The target is an AraC effector-binding domain-containing protein from Phytophthora, possibly just one domain of it. The site combines a helical surface of aromatic, aliphatic and charged side chains with nearby strands and loops.

Target sequence: MPAVIVHAAAAVEAAGKPPVIKNLPEVRVLGLRAVIPSYRAQRTLWDQVLAFFRAHGLDIAGPCLTIYYDQGFKEKDVDAEVCLPIAQDAKVDETAASASSISVRTLPVVPRAASIVHLGSYDALAPCYMKLYEWIDKQGLRPNAPVREIYLRMDIQDVSEKSFVTEIQQPVG

The binder is a nanobody (VHH) of 115 residues, starting as: QLQLVESGGGLVQAGGSMRLSCAASRNIRYLFVGWHRQAPGKQRELVAKIYGTDTNYADSVKGRFTISRDNTKNTVYLQMNSLKVEDTAVYYCAAALPRPELSYWGQGTQVTVSS

This is the structural model for those sequences.
């Protein structure tokens, strides 16, 4: 993953607080979706998208995210899409993108998504997911689209991952 | 935090029936909950899963196994009928998260089907 640090004091302040409902705006992305053998294999997807991004002089327009499409248990063969936000007016050679299996598309508005922010390593995300889904259940809501992990702060030099800030966004109805 | 505890396994004759239970330490009705099994020398495989009212089964067990849940007890069941020797395995209960490495798993219960 790139050494992109998107740090906002508000994002850090949100860590540890109860989930909230958010409207998610549309966001234009370079996306690469694949069924990969494991979570760690996402690195190759990120490498490919970043190579294209750099070769075409694009600027990142927001935090990177991963969309997980699986419903159920996967110990392998994970269906994931890595997404790099780009500006709405960014000029992208879509033929070149398609040749590299990279989509250029706009993620649509999500009217309601349950959102929780986690400060710390990815190893501690499970309790955070549990809090989110338990809260969704208490609200009488149901998941209705793939969950998104938003990497608000990710310093790849921090091997401990203690400084990482991750938002989990679950579209709900 | 979430703990899953399987029970109900043991020895059973081919053609017999057995019910496995998976007790959860908290409400999991909005998660995928499933039964997996691992036979000696084989990879772990999904047997049955439930999400809300939706159920799904491996082809090898369709028509013989039924997954169900009792949300008042935070418990998921696997009713296994017409058991075959090839159903012999350690059976694991799991609650799925979108990141598979973060899913919660029980410790397993042994099912042995004798001919």
């Amino acid at each position: 993953m790139p050494a992109v640090i998107v740090h906002a004091a508000a994002a850090v302040e949100a860590a540890g607080k109860p989930p909230v409902i958010k409207n998610l705006p549309e966001v234009r992305v370079l996306g690469l979706r694949a069924v990969i053998p494991s979570y760690r294999a996402q690195r190759t997807l990120w490498d490919q998208v970043l190579a294209f991004f750099r070769a075409h002089g694009l600027d990142i327009a927001g935090p990177c995210l991963t969309i997980y499409y699986d419903q159920g248990f996967k110990e392998k063969d994970v269906d994931a899409e890595v997404c790099l936000p780009i500006a709405q007016d960014a000029k992208v050679d879509e033929t070149a993108a398609s040749a590299s299996s990279i989509s250029v598309r706009t993620l649509p508005v999500v009217p309601r998504a349950a959102s929780i922010v986690h400060l710390g390593s990815y190893d501690a995300l499970a309790p955070c997911y549990m809090k989110l889904y338990e809260w969704i259940d208490k609200q009488g809501l149901r998941p209705n689209a793939p969950v998104r992990e938003i990497y608000l702060r990710m310093d790849i030099q921090d091997v401990s991952e203690k400084s990482f800030v991750t938002e989990i966004q679950q579209p709900v109805g | 935090q979430l703990q899953l505890v399987e029970s109900g396994g043991g020895l059973v004759q081919a053609g017999g029936s057995m019910r496995l239970s998976c007790a959860a330490s908290r409400n999991i009705r909005y998660l995928f909950v499933g039964w997996h099994r691992q036979a000696p020398g084989k990879q772990r495989e999904l047997v049955a899963k439930i999400y809300g009212t939706d159920t799904n089964y491996a082809d090898s067990v369709k028509g013989r196994f039924t997954i169900s849940r009792d949300n008042t007890k935070n418990t998921v069941y696997l009713q296994m009928n017409s058991l075959k020797v090839e159903d012999t395995a350690v059976y694991y209960c799991a609650a799925a998260l979108p990141r598979p490495e973060l899913s919660y798993w029980g410790q397993g219960t042994q099912v042995t089907v004798s001919s």

Nothing here is measured: the structures are predicted, and each edit's effect is inferred from a computed assessment of the interface. Numbering is sequential along each chain and follows no antibody scheme. Each variant is compared with the parent sequence, the best design so far.

## Position 33

Q: What does p.Val33Glu do in the binder's CDR1?

A: The variant ranks worse. Binder Val33 has no consistent target contact, and the glutamate variant cannot be placed reliably, so contacts offer no explanation. A charge here may disturb the nanobody's own packing.

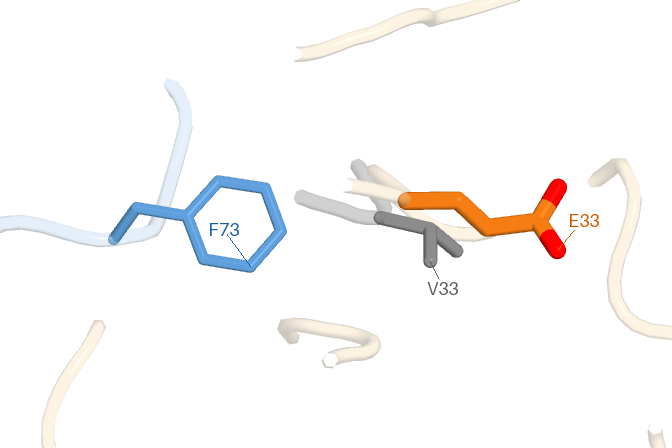
The p.Val33Glu edit with target Phe73, showing the old side chain in gray, the new in orange and the target in blue. Only one of the repeated predictions is pictured each time, with dashes for its possible hydrogen bonds; the discussion ignores those that don't recur across predictions.

## Position 30

Q: What follows when p.Tyr30Phe removes a hydroxyl from CDR1?

A: Predicted binding is far stronger, and this becomes the parent sequence. The ring keeps target Tyr133 and Asp137, leaves Glu134, and reaches Ile136, Arg142 and Pro143. Without a polar hydroxyl to accommodate, it probably settles more easily against their nonpolar surfaces.

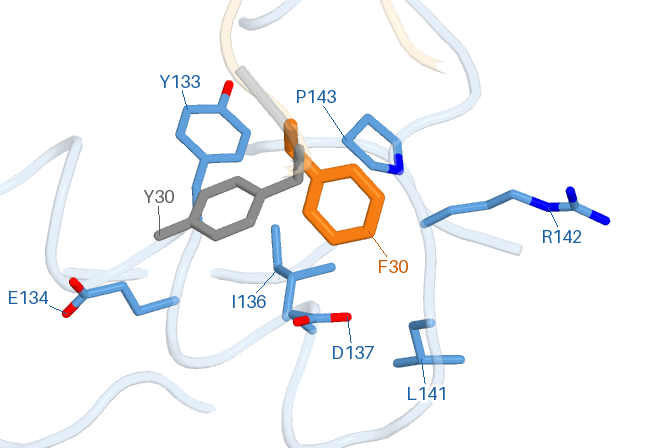
The p.Tyr30Phe edit among target Tyr133, Ile136, Asp137, Arg142 and Pro143.

## Position 98

Q: How does p.Pro98Lys fare in CDR3?

A: It is predicted to bind far worse. Proline rests against target Tyr133 and Val147, while lysine keeps only Tyr133. Binder Phe30 also loses target Ile136, Arg142 and Pro143, suggesting that a flexible, charged replacement shifts the fit beyond its own loop.

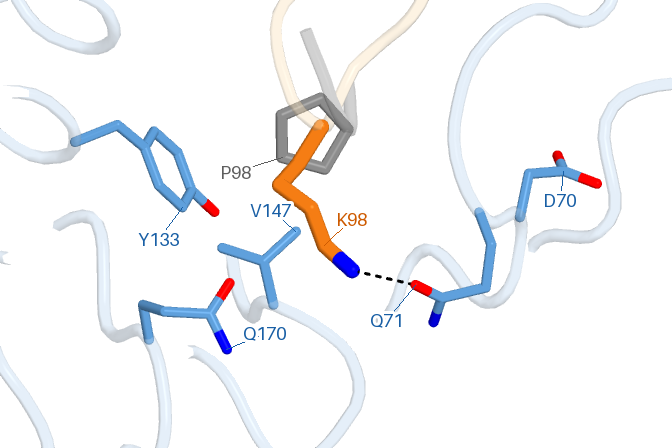
The p.Pro98Lys edit with target Asp70, Gln71, Tyr133 and Val147.

## Position 96

Q: What happens when p.Ala96Gly takes a methyl group from CDR3?

A: The edit is computed to be strongly unfavorable. Alanine packs against target Phe73, which glycine only grazes, and binder Asn27 loses its hydrogen bond to target Asp137. The methyl plausibly supports the target ring, and glycine may also loosen the backbone.

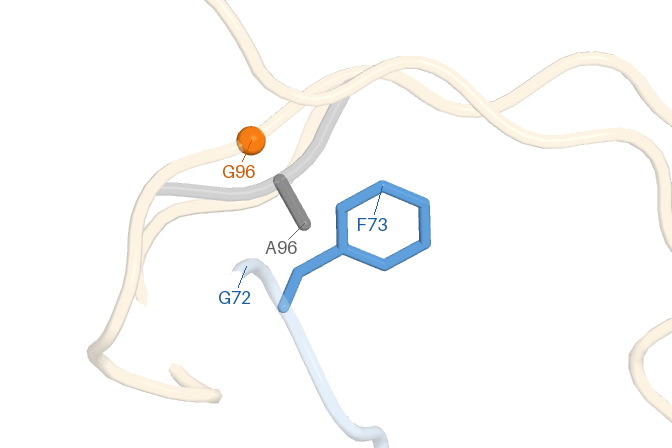
The p.Ala96Gly edit beside target Gly72 and Phe73.

## Position 32

Q: Does adding a hydroxyl to CDR1 through p.Phe32Tyr matter?

A: Predicted binding is essentially unchanged, and the parent sequence stays. Both rings lie against target Gln71, Gly72 and Phe73, so this loop appears to accept either aromatic side chain.

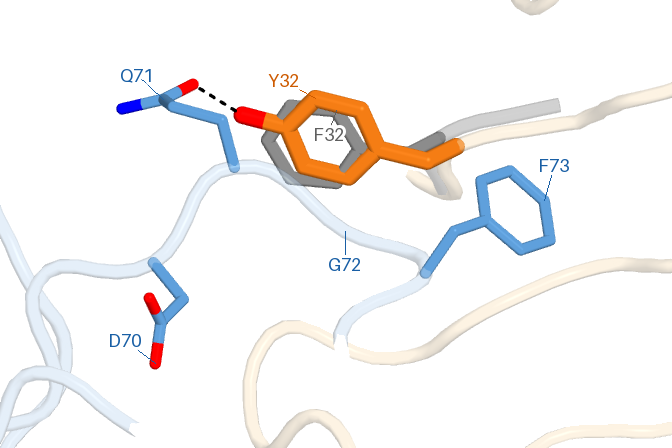
The p.Phe32Tyr edit with target Gln71, Gly72 and Phe73.

## Position 52

Q: What comes of p.Gly52Glu in CDR2?

A: It is predicted to boost binding and joins p.Tyr30Phe in the parent sequence. Glycine has no regular partner, whereas glutamate just brushes target Arg142. Opposite charges may attract here, but no salt bridge appears, so the contacts explain little of the gain.

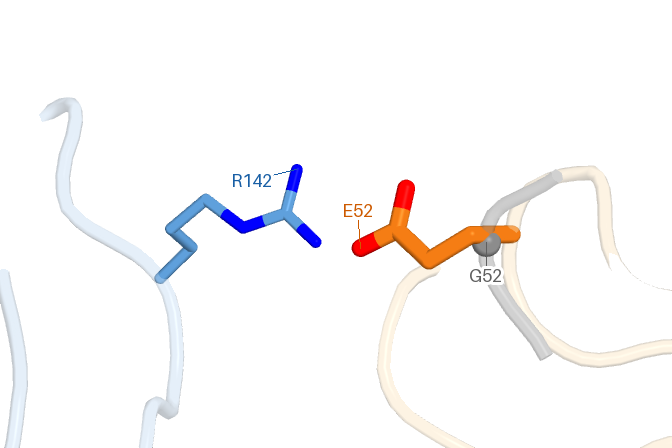
The p.Gly52Glu edit with target Arg142.

## Position 32

Q: How does a short acid in CDR1, p.Phe32Asp, compare?

A: It ranks far worse. Aspartate retains target Gly72 but gives up Gln71 and Phe73. It is probably too small and polar to cover the loop as a ring does.

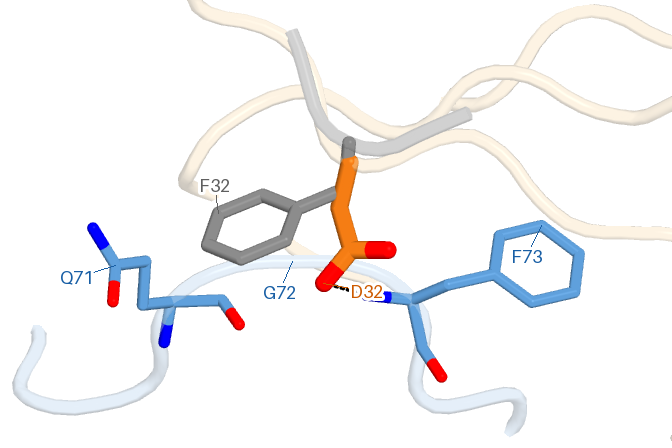
The p.Phe32Asp edit beside target Gln71, Gly72 and Phe73.

## Position 96

Q: With binder Glu52 now present, what does the CDR3 edit p.Ala96Gly do?

A: Predicted binding is again much weaker. Alanine's packing against target Gly72 and Phe73 dwindles to a glancing touch on Phe73, and binder Arg99, Pro100 and Leu102 each lose a partner. The methyl appears to matter in both backgrounds.

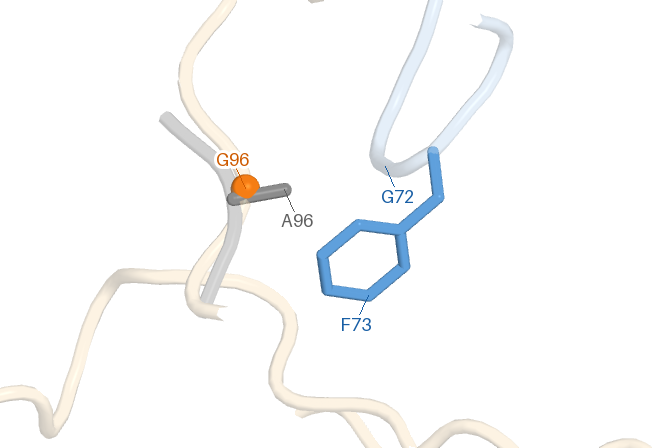
The p.Ala96Gly edit with target Gly72 and Phe73.

## Position 98

Q: What about p.Pro98Ala, a small, neutral replacement in CDR3?

A: It is predicted to diminish binding sharply. Proline touches target Tyr133 in this parent sequence, and alanine touches both Tyr133 and Val147, so contacts do not explain the drop. Proline's restraint on the backbone may be what both alanine and lysine lack.

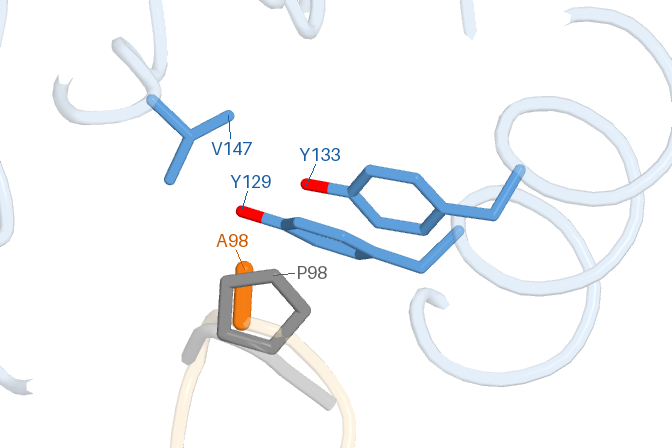
The p.Pro98Ala edit with target Tyr129, Tyr133 and Val147.

## Position 51

Q: Where does p.Tyr51Arg in CDR2 rank?

A: It ranks worse. Tyrosine skims target Pro143, and arginine makes similarly faint contact with Pro143 and Gln71. These contacts leave the cause unclear, although a positive charge in the vicinity of target Arg142 could be unwelcome.

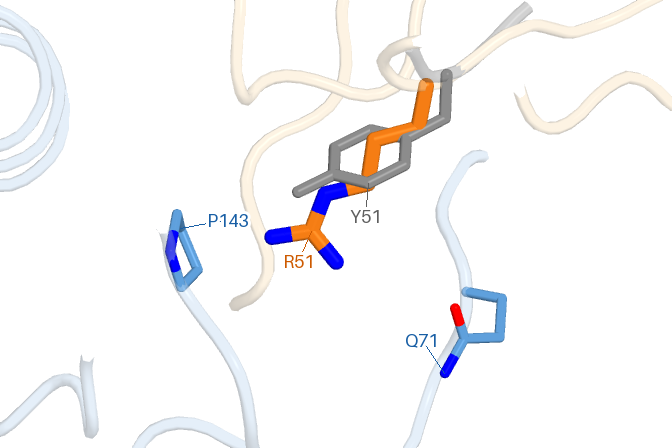
The p.Tyr51Arg edit with target Gln71 and Pro143.

## Position 99

Q: What if p.Arg99Phe trades a CDR3 charge for a ring?

A: The variant is predicted to bind much worse. Arginine forms a salt bridge with target Glu149, hydrogen-bonds to Tyr39, and lies among Tyr39, Tyr68 and Tyr129. Phenylalanine can supply neither polar interaction, which may be why no dependable arrangement of the complex emerges.

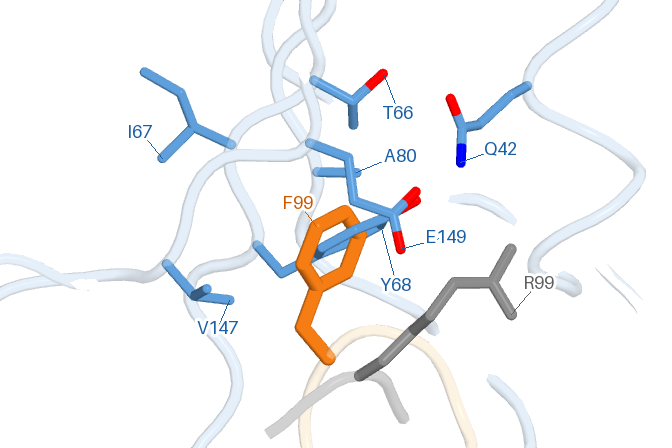
The p.Arg99Phe variant laid onto the parent sequence's pose, with target Tyr68, Val147 and Glu149.

## Position 30

Q: What does restoring the CDR1 hydroxyl with p.Phe30Tyr do now?

A: The reversal is computed to be highly unfavorable. Tyrosine holds only target Asp137, losing Tyr133, Ile136, Arg142 and Pro143. This supports the inference that the hydroxyl keeps the ring from seating well.

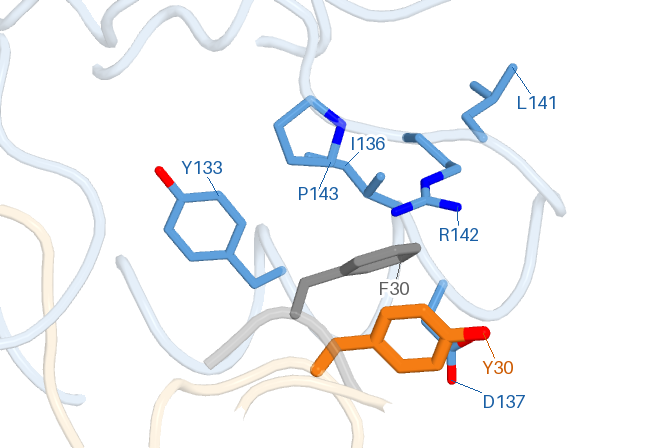
The p.Phe30Tyr edit among target Tyr133, Ile136, Asp137, Arg142 and Pro143.

## Position 31

Q: How does a larger hydrophobic residue in CDR1, p.Leu31Phe, fare?

A: Predicted binding is weaker. Either side chain meets target Met130, but binder Leu2, Arg26 and Leu97 lose packing against target Met130, Glu134 and Ala126, respectively. The added bulk may nudge these neighbors off the helix.

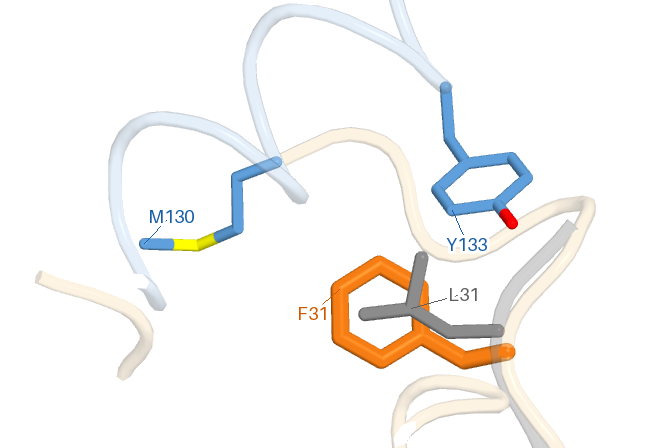
The p.Leu31Phe edit beside target Met130 and Tyr133.

## Position 27

Q: What is the effect of p.Asn27Asp in CDR1?

A: The variant ranks far worse. Asparagine hydrogen-bonds to target Asp137, while the aspartate variant's placement is uncertain. Swapping a hydrogen-bond donor for an acid likely sets two negative charges against each other.

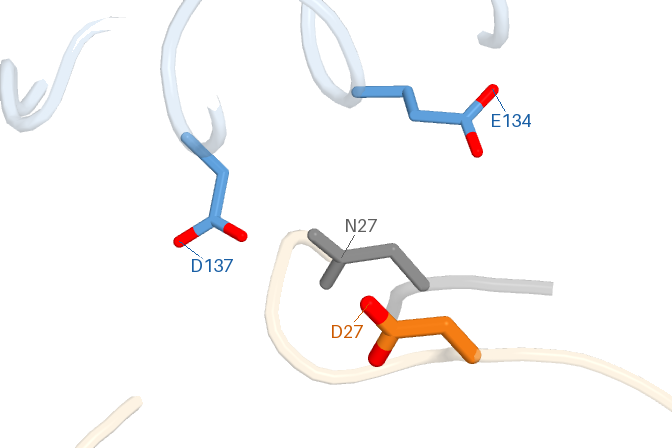
The p.Asn27Asp edit with target Glu134 and Asp137.

## Position 100

Q: How does p.Pro100His in CDR3 turn out?

A: It is predicted to diminish binding greatly. Proline sits against target Tyr68 and Val78; histidine keeps Val78 but exchanges Tyr68 for Lys74 and Lys76. The new contacts apparently cannot replace proline's compact fit or its stiffening of the loop.

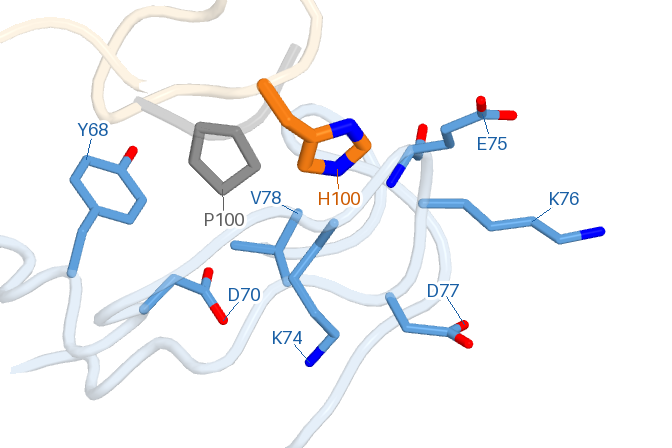
The p.Pro100His edit with target Tyr68, Lys74, Lys76 and Val78.

## Position 98

Q: What does a branched hydrophobic residue, p.Pro98Ile, do in CDR3?

A: Predicted binding is far weaker. Proline contacts target Tyr133, but the isoleucine model is too uncertain to interpret. With charged, small and hydrophobic replacements all ranking poorly, proline's backbone geometry is the likeliest requirement.

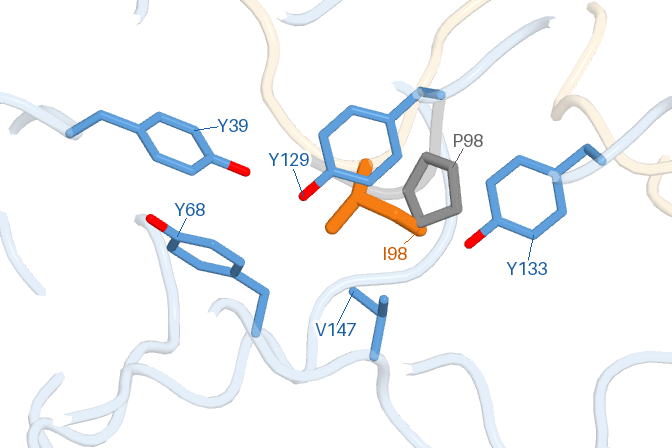
The p.Pro98Ile edit with target Tyr68, Tyr129, Tyr133 and Val147.

## Position 32

Q: How does p.Phe32Glu, a longer acid in CDR1, compare with the parent sequence?

A: It is computed to be unfavorable. Glutamate keeps target Gly72 and Phe73 and adds a hydrogen bond to the Phe73 backbone, but loses Gln71. Its reach may explain why it costs less than aspartate, though it still falls short of a ring.

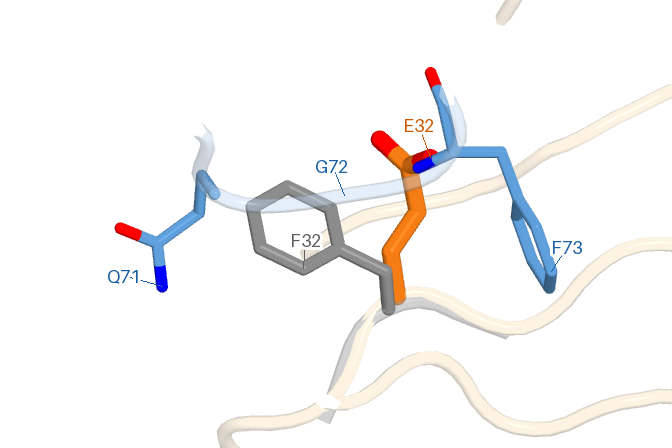
The p.Phe32Glu edit beside target Gln71, Gly72 and Phe73.

## Position 33

Q: What does p.Val33Leu change in CDR1?

A: The variant ranks about the same and is not carried forward. Valine and leucine both make only marginal contact with target Phe73. Given the glutamate result, hydrophobic character may matter more here than exact shape.

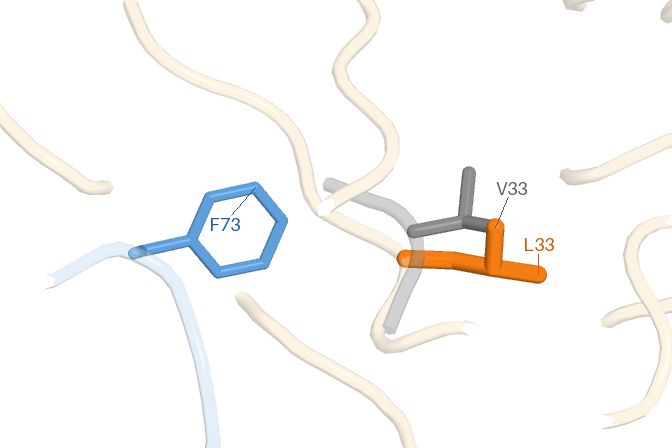
The p.Val33Leu edit with target Phe73.

## What the predictions favor

The best design is p.Tyr30Phe + p.Gly52Glu. It is predicted to bind far better than the starting design, and its interface is modelled with confidence.

Final sequence: QLQLVESGGGLVQAGGSMRLSCAASRNIRFLFVGWHRQAPGKQRELVAKIYETDTNYADSVKGRFTISRDNTKNTVYLQMNSLKVEDTAVYYCAAALPRPELSYWGQGTQVTVSS

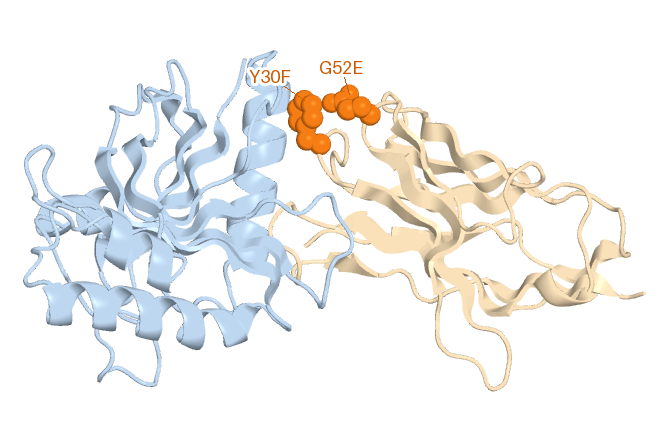
The final complex, with the target pale blue, the binder pale orange and the side chains changed by p.Tyr30Phe + p.Gly52Glu as orange spheres.

Along the target's helical surface, the predictions favor binder Phe30 against target Tyr133 and Ile136, and binder Leu31 against target Met130. The acids there are met by donors and positive charges: binder Asn27 and Arg29 pair with target Asp137, and binder Arg26 with target Glu134, although neither arginine is tested by an edit.

At the target loop around Phe73, they favor an aromatic ring at binder position 32 and alanine's methyl at 96. In CDR3, they favor Arg99, flanked by Pro98 and Pro100, reaching target Glu149 among tyrosines. At the edge of the site, binder Glu52 is preferred to glycine, for less certain reasons.

The predictions argue against a hydroxyl at binder position 30, phenylalanine's bulk at 31, acids at 27, 32 or 33, arginine at 51, glycine at 96, and replacing any part of the proline-arginine-proline stretch in CDR3.